Client: The target is a cytidyltransferase-like domain-containing protein: MGQIVYTGGTFDLIHSGHVRFLQACRKIAGHDGTVVVSLNTDEFISAYKGKPPVMSFGERKEVLQALRCVDRVVANVGGADSKPAILDVMPDFVVIGSDWAIRDYYAQMQFTQAWLDDLEITLLYVPYTEGISTTDLKKRIVTSQVKLD

The starting design is a 66-residue minibinder: MRARIIRLDDDDAVLIIVRDDDGRIILAILLDADRSSEVPIETNDRRLAVEYRNDGGDPSVTVREL

Structure prediction before any mutation:
Amino acid sequence: MGQIVYTGGTFDLIHSGHVRFLQACRKIAGHDGTVVVSLNTDEFISAYKGKPPVMSFGERKEVLQALRCVDRVVANVGGADSKPAILDVMPDFVVIGSDWAIRDYYAQMQFTQAWLDDLEITLLYVPYTEGISTTDLKKRIVTSQVKLD
Amino acid sequence: MRARIIRLDDDDAVLIIVRDDDGRIILAILLDADRSSEVPIETNDRRLAVEYRNDGGDPSVTVREL
């Protein structure tokens, strides 16, 4: 059996940065492995961001399922508590992105290293180090407008 | 702590595995194989910096506590 890779997220307005992140998940899982996305619900996103996502859960799920690097999309039923969704999948790896790397990820996802160790799950960090981000896109828009003058 | 570099299939990515003295994996990071980088990360009650160097010589990794 190949490796099972789990990642949780919102994936609103999917862009090439998201795709590169999910392709990294595919590399970790290998050709015979499984990439599972635990997709945040509209209700959870609204609660912690104070506003709904631009794309509905169904729209975000449909786009994710079309990606070659994603095998399964499941609903994050635990909200801020990631343990129920992780237990439902029982992955070999839980993969997190760079926007969590400088924060207390364990507190935010409500699990501990000991809990992961007991389940033989490895937490794997994938930094978003490429030049594709909301900030970079905003800079490109501003730069393009200046060039026209 | 000990860190090891594992190259992945197409050589554009490296997996860095950090183990404690008991051999337990305490951190795993996927990085761009072709670029040096330094990533600060919090794991358990420690703050670490993982530095990957690939400046044209043999690649190396250093883990230090912040």

What is the site like?

Consultant: It includes a target strand, Thr122 to Val126, a helical patch with Ala24, Lys27 and Ile28, and a loop from Trp100 to Asp104. Every structure and shift in binding here is computed, not measured. The starting design has no reliable placement on the target.

Client: What does Leu27Phe do in the binder?

Consultant: It is predicted to strengthen binding and becomes the running best. The binder now settles with its third strand paired to the target's strand, and Phe27 rests against target Tyr125. Contact between the two rings plausibly helps fix that arrangement.

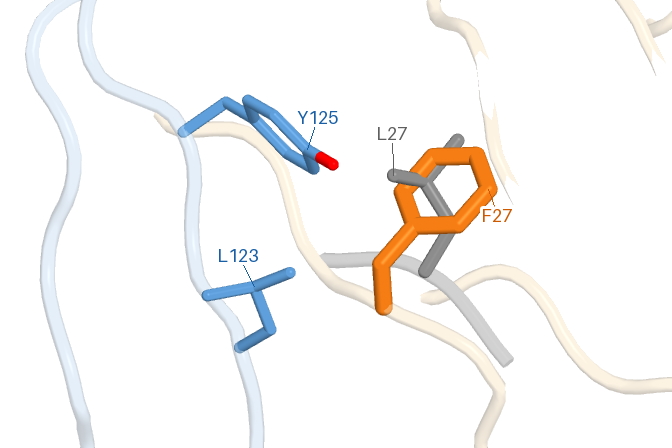
Leu27Phe is shown with the old side chain gray, the new one orange, and target Leu123 and Tyr125 blue. The close-ups each come from a single predicted structure, whose polar contacts are dashed; only those that persist from model to model count as bonds in the text.

Client: With Phe27 kept, what about Leu30Ile?

Consultant: That mutant comes out far behind in the prediction. Leu30 nestles against target Ala24, Ile28 and Val126, whereas isoleucine leaves no dependable pose. Branching next to the backbone may fit this patch badly.

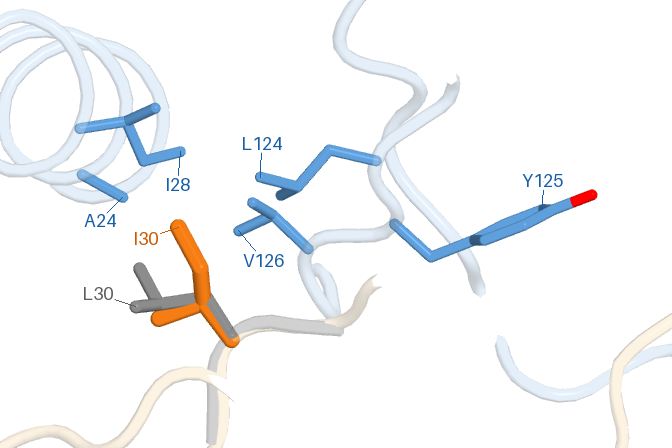
Leu30Ile is overlaid on the earlier pose, beside target Ala24, Ile28 and Val126.

Client: And Phe27His+Ala28Leu+Glu42Asn+Arg47Val?

Consultant: It is much less likely to bind, by the model. The pose becomes uncertain, along with Phe27's ring contact and Ala28's backbone hydrogen bonds to target Leu123 and Tyr125. No single change can be blamed.

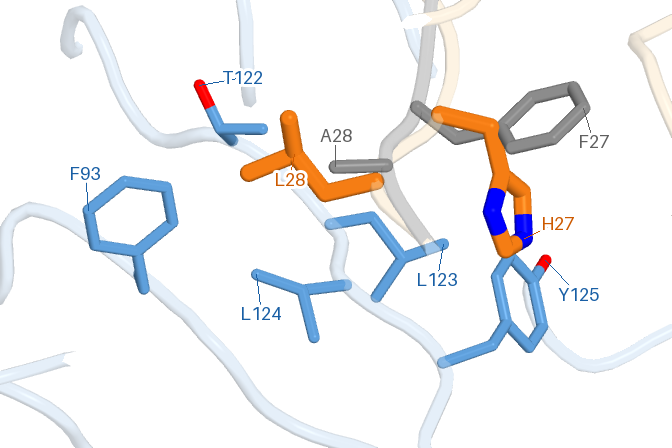
Ala28Leu and Phe27His are overlaid on the earlier pose, near target Leu123, Leu124 and Tyr125.

Client: How does Phe27Trp fare?

Consultant: It is predicted to weaken binding sharply, and the binder finds no clear position. The larger ring probably cannot fit where phenylalanine meets target Tyr125, so being aromatic seems insufficient.

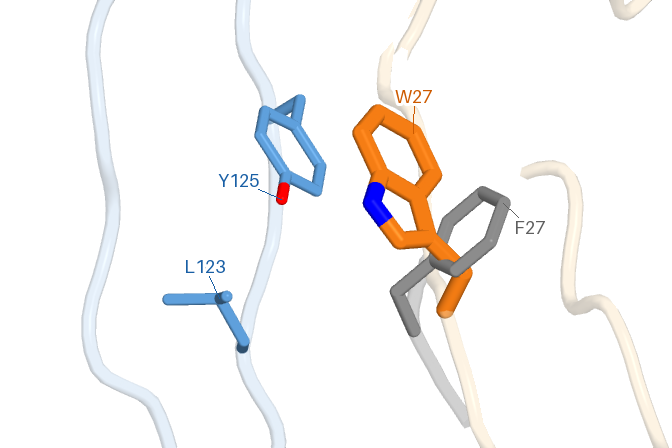
Phe27Trp is overlaid on the earlier pose, beside target Leu123 and Tyr125.

Client: What about Phe27Val+Ala28Glu+Val39Met+Glu42Tyr?

Consultant: This is a far poorer predicted binder, with no settled pose. It replaces side chains touching target Tyr125, Leu124 and Trp100 all at once. Any benefit from removing Glu42's negative charge near target Asp104 is impossible to see.

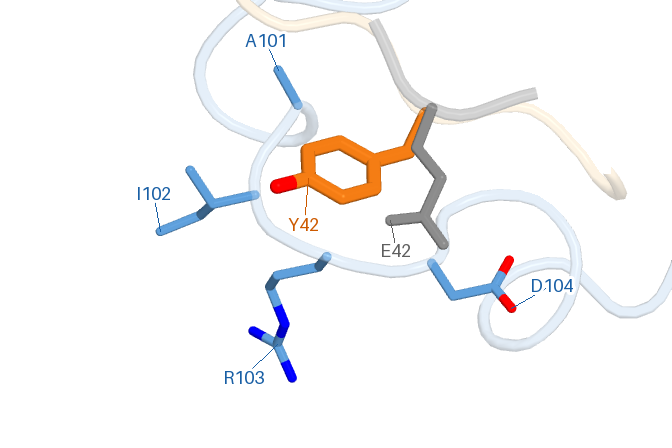
Glu42Tyr is shown with target Ala101 to Asp104.

Client: And Leu30Tyr?

Consultant: It comes out far ahead in the prediction and is the new running best. Tyr30 keeps leucine's contacts with target Ala24, Ile28 and Val126 and its backbone hydrogen bond to target Tyr125, while also reaching target Lys27. A ring with a polar tip likely suits a greasy patch bordered by lysine.

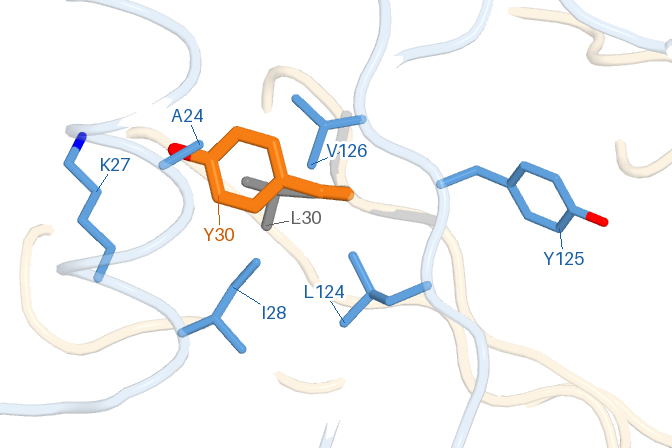
Leu30Tyr is shown with target Ala24, Lys27, Ile28 and Val126.

Client: Building on Phe27 and Tyr30, what does Ile29Leu do?

Consultant: Predicted binding is about unchanged. The side chain trades target Trp100 for Tyr125. Binder Asp11 gains a salt bridge to target Lys27 and binder Asn44 meets target Tyr106, but binder Ile26 loses its backbone hydrogen bond to target Gln113. These may cancel out, and Ile29 stays.

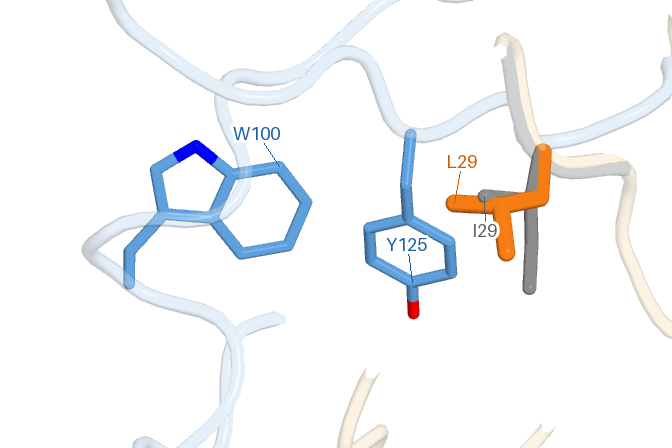
Ile29Leu is shown with target Trp100 and Tyr125.

Client: And Ile29His?

Consultant: That is predicted to weaken binding greatly. Histidine touches both target Trp100 and Tyr125, but the binder shifts: its Phe27 leaves target Tyr125, and its Ala28 loses the backbone bond to target Leu123. A polar ring here seems to disturb the strand pairing.

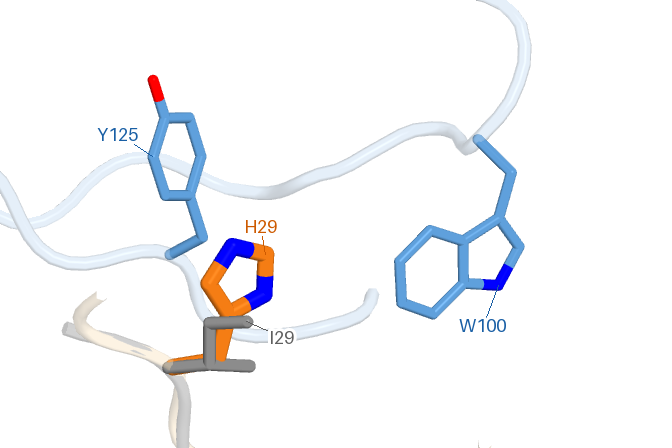
Ile29His is shown beside target Trp100 and Tyr125.

Client: What about Leu8Arg?

Consultant: The mutant is much less likely to bind, by the model. Leu8, in a binder loop, only grazes target Lys27, and arginine merely brushes target Lys27 and Ile28. Binder Ile29 also loses target Trp100. Repulsion from the lysine is possible, but these contacts hardly explain so large a drop.

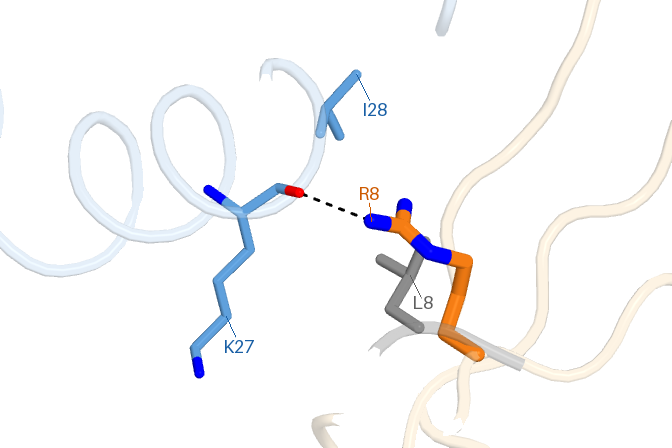
Leu8Arg is shown with target Lys27 and Ile28.

Client: How does Tyr30Phe compare?

Consultant: It comes out behind in the prediction. Phenylalanine keeps the same contacts, although binder Ile29 slips off target Trp100. The hydroxyl therefore seems useful, perhaps because it suits the polar surroundings of target Lys27.

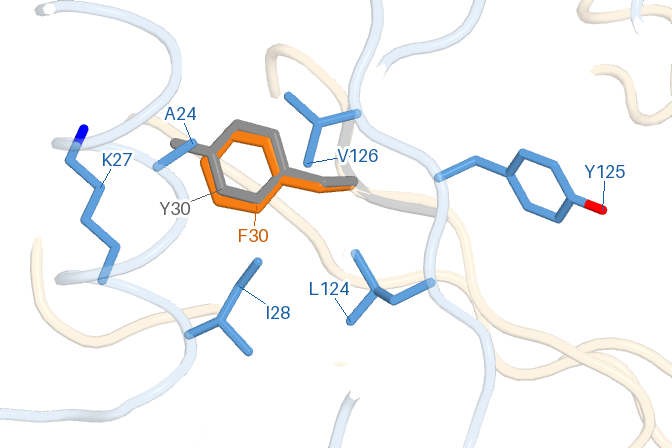
Tyr30Phe is shown with target Ala24, Lys27, Ile28 and Val126.

Client: And Leu15Trp+Ala28Asn+Tyr30Glu+Thr43Ile?

Consultant: It is a much poorer predicted binder and cannot be placed reliably. Beforehand, Leu15 and Ala28 touch target Leu124, Tyr30 covers the helical patch, and Thr43 hydrogen-bonds to target Tyr106. Putting a charge on that largely nonpolar patch could be costly, but the effects cannot be separated.

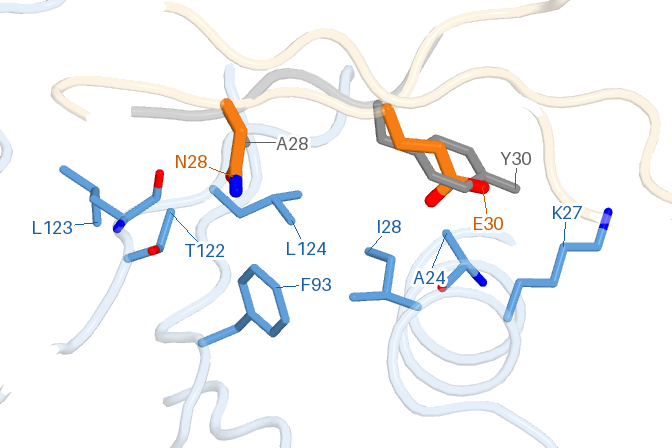
Tyr30Glu and Ala28Asn are overlaid on the earlier pose, near target Lys27, Ile28 and Leu124.

Client: What does Ala28Gly do?

Consultant: It comes out level in the prediction, so Ala28 stays. Glycine keeps the backbone bonds to target Leu123 and Tyr125 but gives up contact with target Leu124, and binder Ile26 loses its bond to target Gln113. The methyl group appears dispensable.

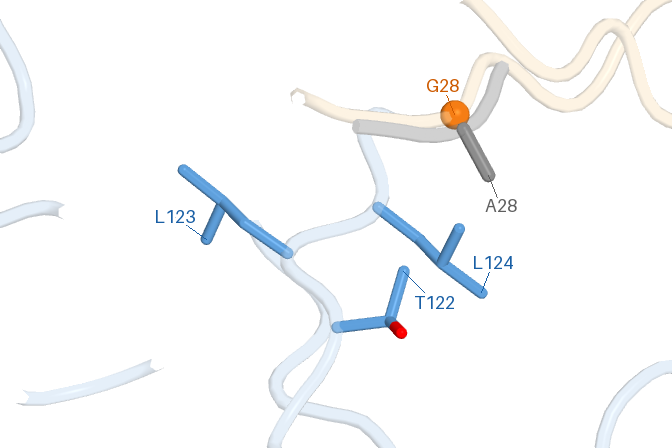
Ala28Gly is shown with target Thr122, Leu123 and Leu124.

Client: And Leu15Phe?

Consultant: Predicted binding weakens a great deal. Leu15, on the binder's second strand, leans on target Leu124, and with phenylalanine no convincing pose remains. The rigid ring may be too bulky for that space.

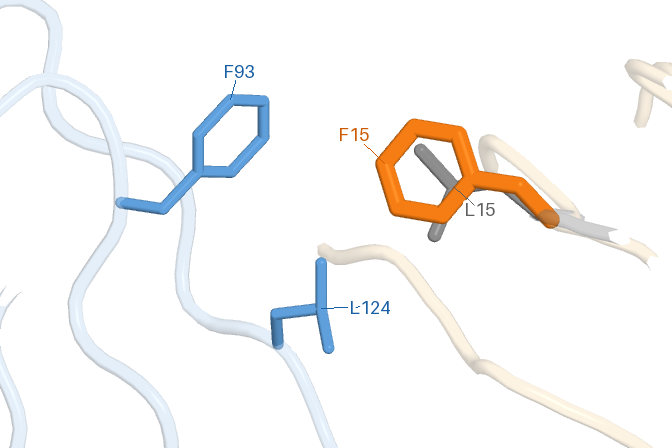
Leu15Phe is shown with target Phe93 and Leu124.

Client: What about Ala28Val?

Consultant: It is less likely to bind, by the model. Valine retains the backbone bonds and touches target Leu124, but binder Leu15, Ile26 and Ile29 lose their contacts with target Leu124, Gln113 and Trp100, respectively. Its branch near the backbone may crowd the neighbours.

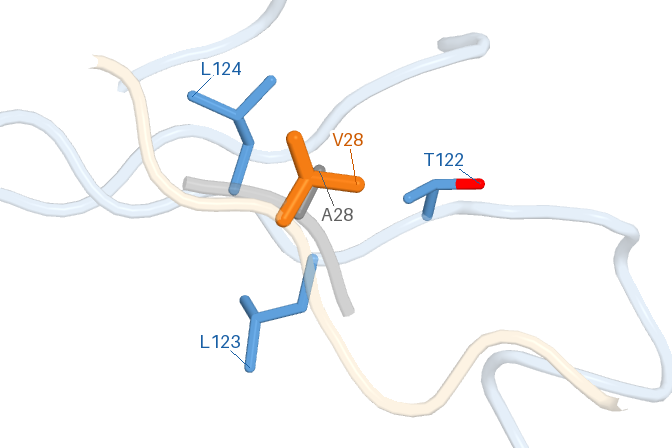
Ala28Val is shown beside target Thr122, Leu123 and Leu124.

Client: And Ala28Tyr?

Consultant: It is about an equal predicted binder and is not kept. The neighbours lose the same contacts as with valine, but the ring reaches target Phe93 and Thr122 as well as Leu124, and binder Tyr30 gains a hydrogen bond to target Lys27. Such gains may compensate, so size alone does not seem to be valine's problem.

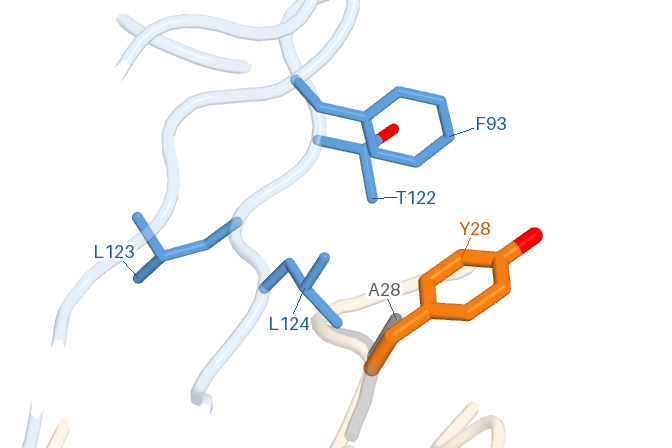
Ala28Tyr is shown with target Phe93, Thr122 and Leu124.

Client: How does Arg4Gln+Asp9Glu+Asp11Gly+Glu42Ile fare?

Consultant: It is predicted to strengthen binding and becomes the running best. The longer Glu9 hydrogen-bonds to target His31, which Asp9 only skims. Ile42, on the fourth strand, lies against target Ile102 as well as Arg103, and removes an acid near target Asp104. Binder Leu8 also settles onto target Lys27 and Ile28, though binder Ile26 and Ile29 lose their contacts. Positions 4 and 11 make no lasting target contact before or after. Glu9 and Ile42 are plausible contributors, but neither is tested alone.

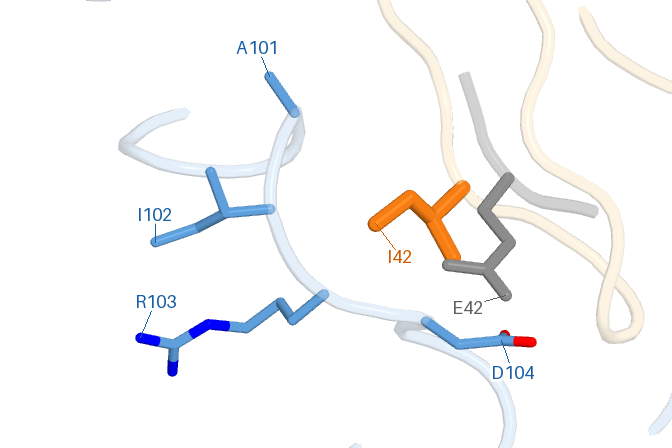
Glu42Ile is shown with target Ile102, Arg103 and Asp104.

Client: From there, what about Leu8Met+Asp12Ala+Arg24His+Ile42Thr?

Consultant: That mutant falls behind in the prediction. Thr42 adds hydrogen bonds to the target backbone at Ala101 and Ile102, but Asp12's salt bridge to target Lys27 disappears and Met8 scarcely reaches the helix. Binder Glu9 loses target His31, and Arg24's faint contact with target Asp117 goes too. The losses seem to outweigh the gains, though no change is isolated.

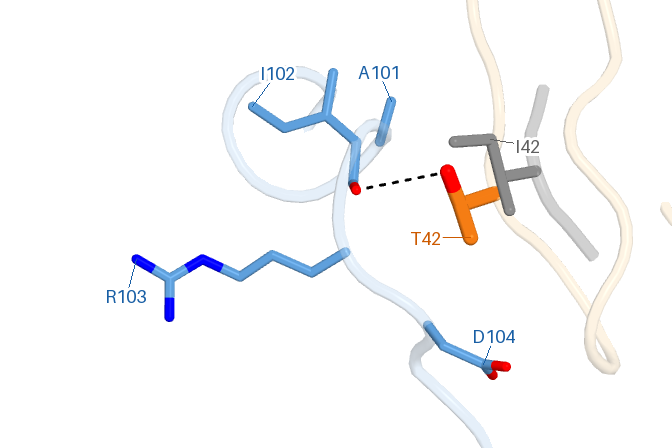
Ile42Thr is shown with target Ala101 to Asp104.

Client: Which design is best overall?

Consultant: The one carrying Arg4Gln+Asp9Glu+Asp11Gly+Leu27Phe+Leu30Tyr+Glu42Ile: MRAQIIRLEDGDAVLIIVRDDDGRIIFAIYLDADRSSEVPIITNDRRLAVEYRNDGGDPSVTVREL

It is a far better predicted binder than the start, with a confidently modelled interface.

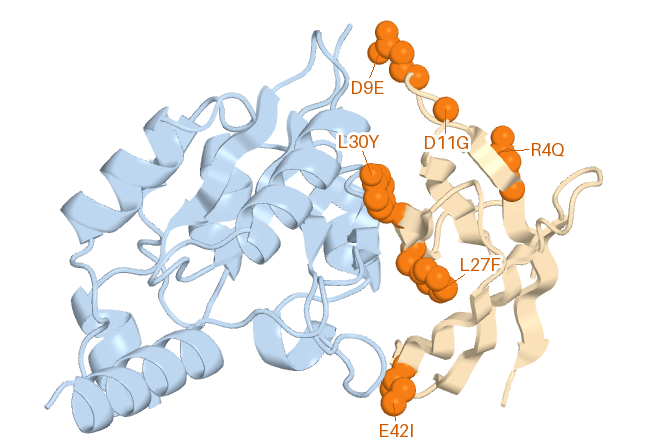
The whole final complex has the target pale blue, the binder pale orange, and side chains that differ from the start as orange spheres.

Client: What does this target want from a binder?

Consultant: The predictions favor a binder strand whose backbone, at positions 28 and 30, pairs with target Leu123 and Tyr125. The best-supported side chains are Phe27 against target Tyr125, Tyr30 across the helical patch, and Leu15 against target Leu124. Binder position 28 accepts alanine, glycine or tyrosine, and 29 accepts isoleucine or leucine.

At the edges, with less certainty, they favor nonpolar Leu8 and Ile42 on the binder, and acids at 9 and 12 facing target His31 and Lys27. They argue against tryptophan at binder position 27, phenylalanine at 15, valine at 28, histidine at 29, arginine at 8, and either isoleucine or loss of the hydroxyl at 30.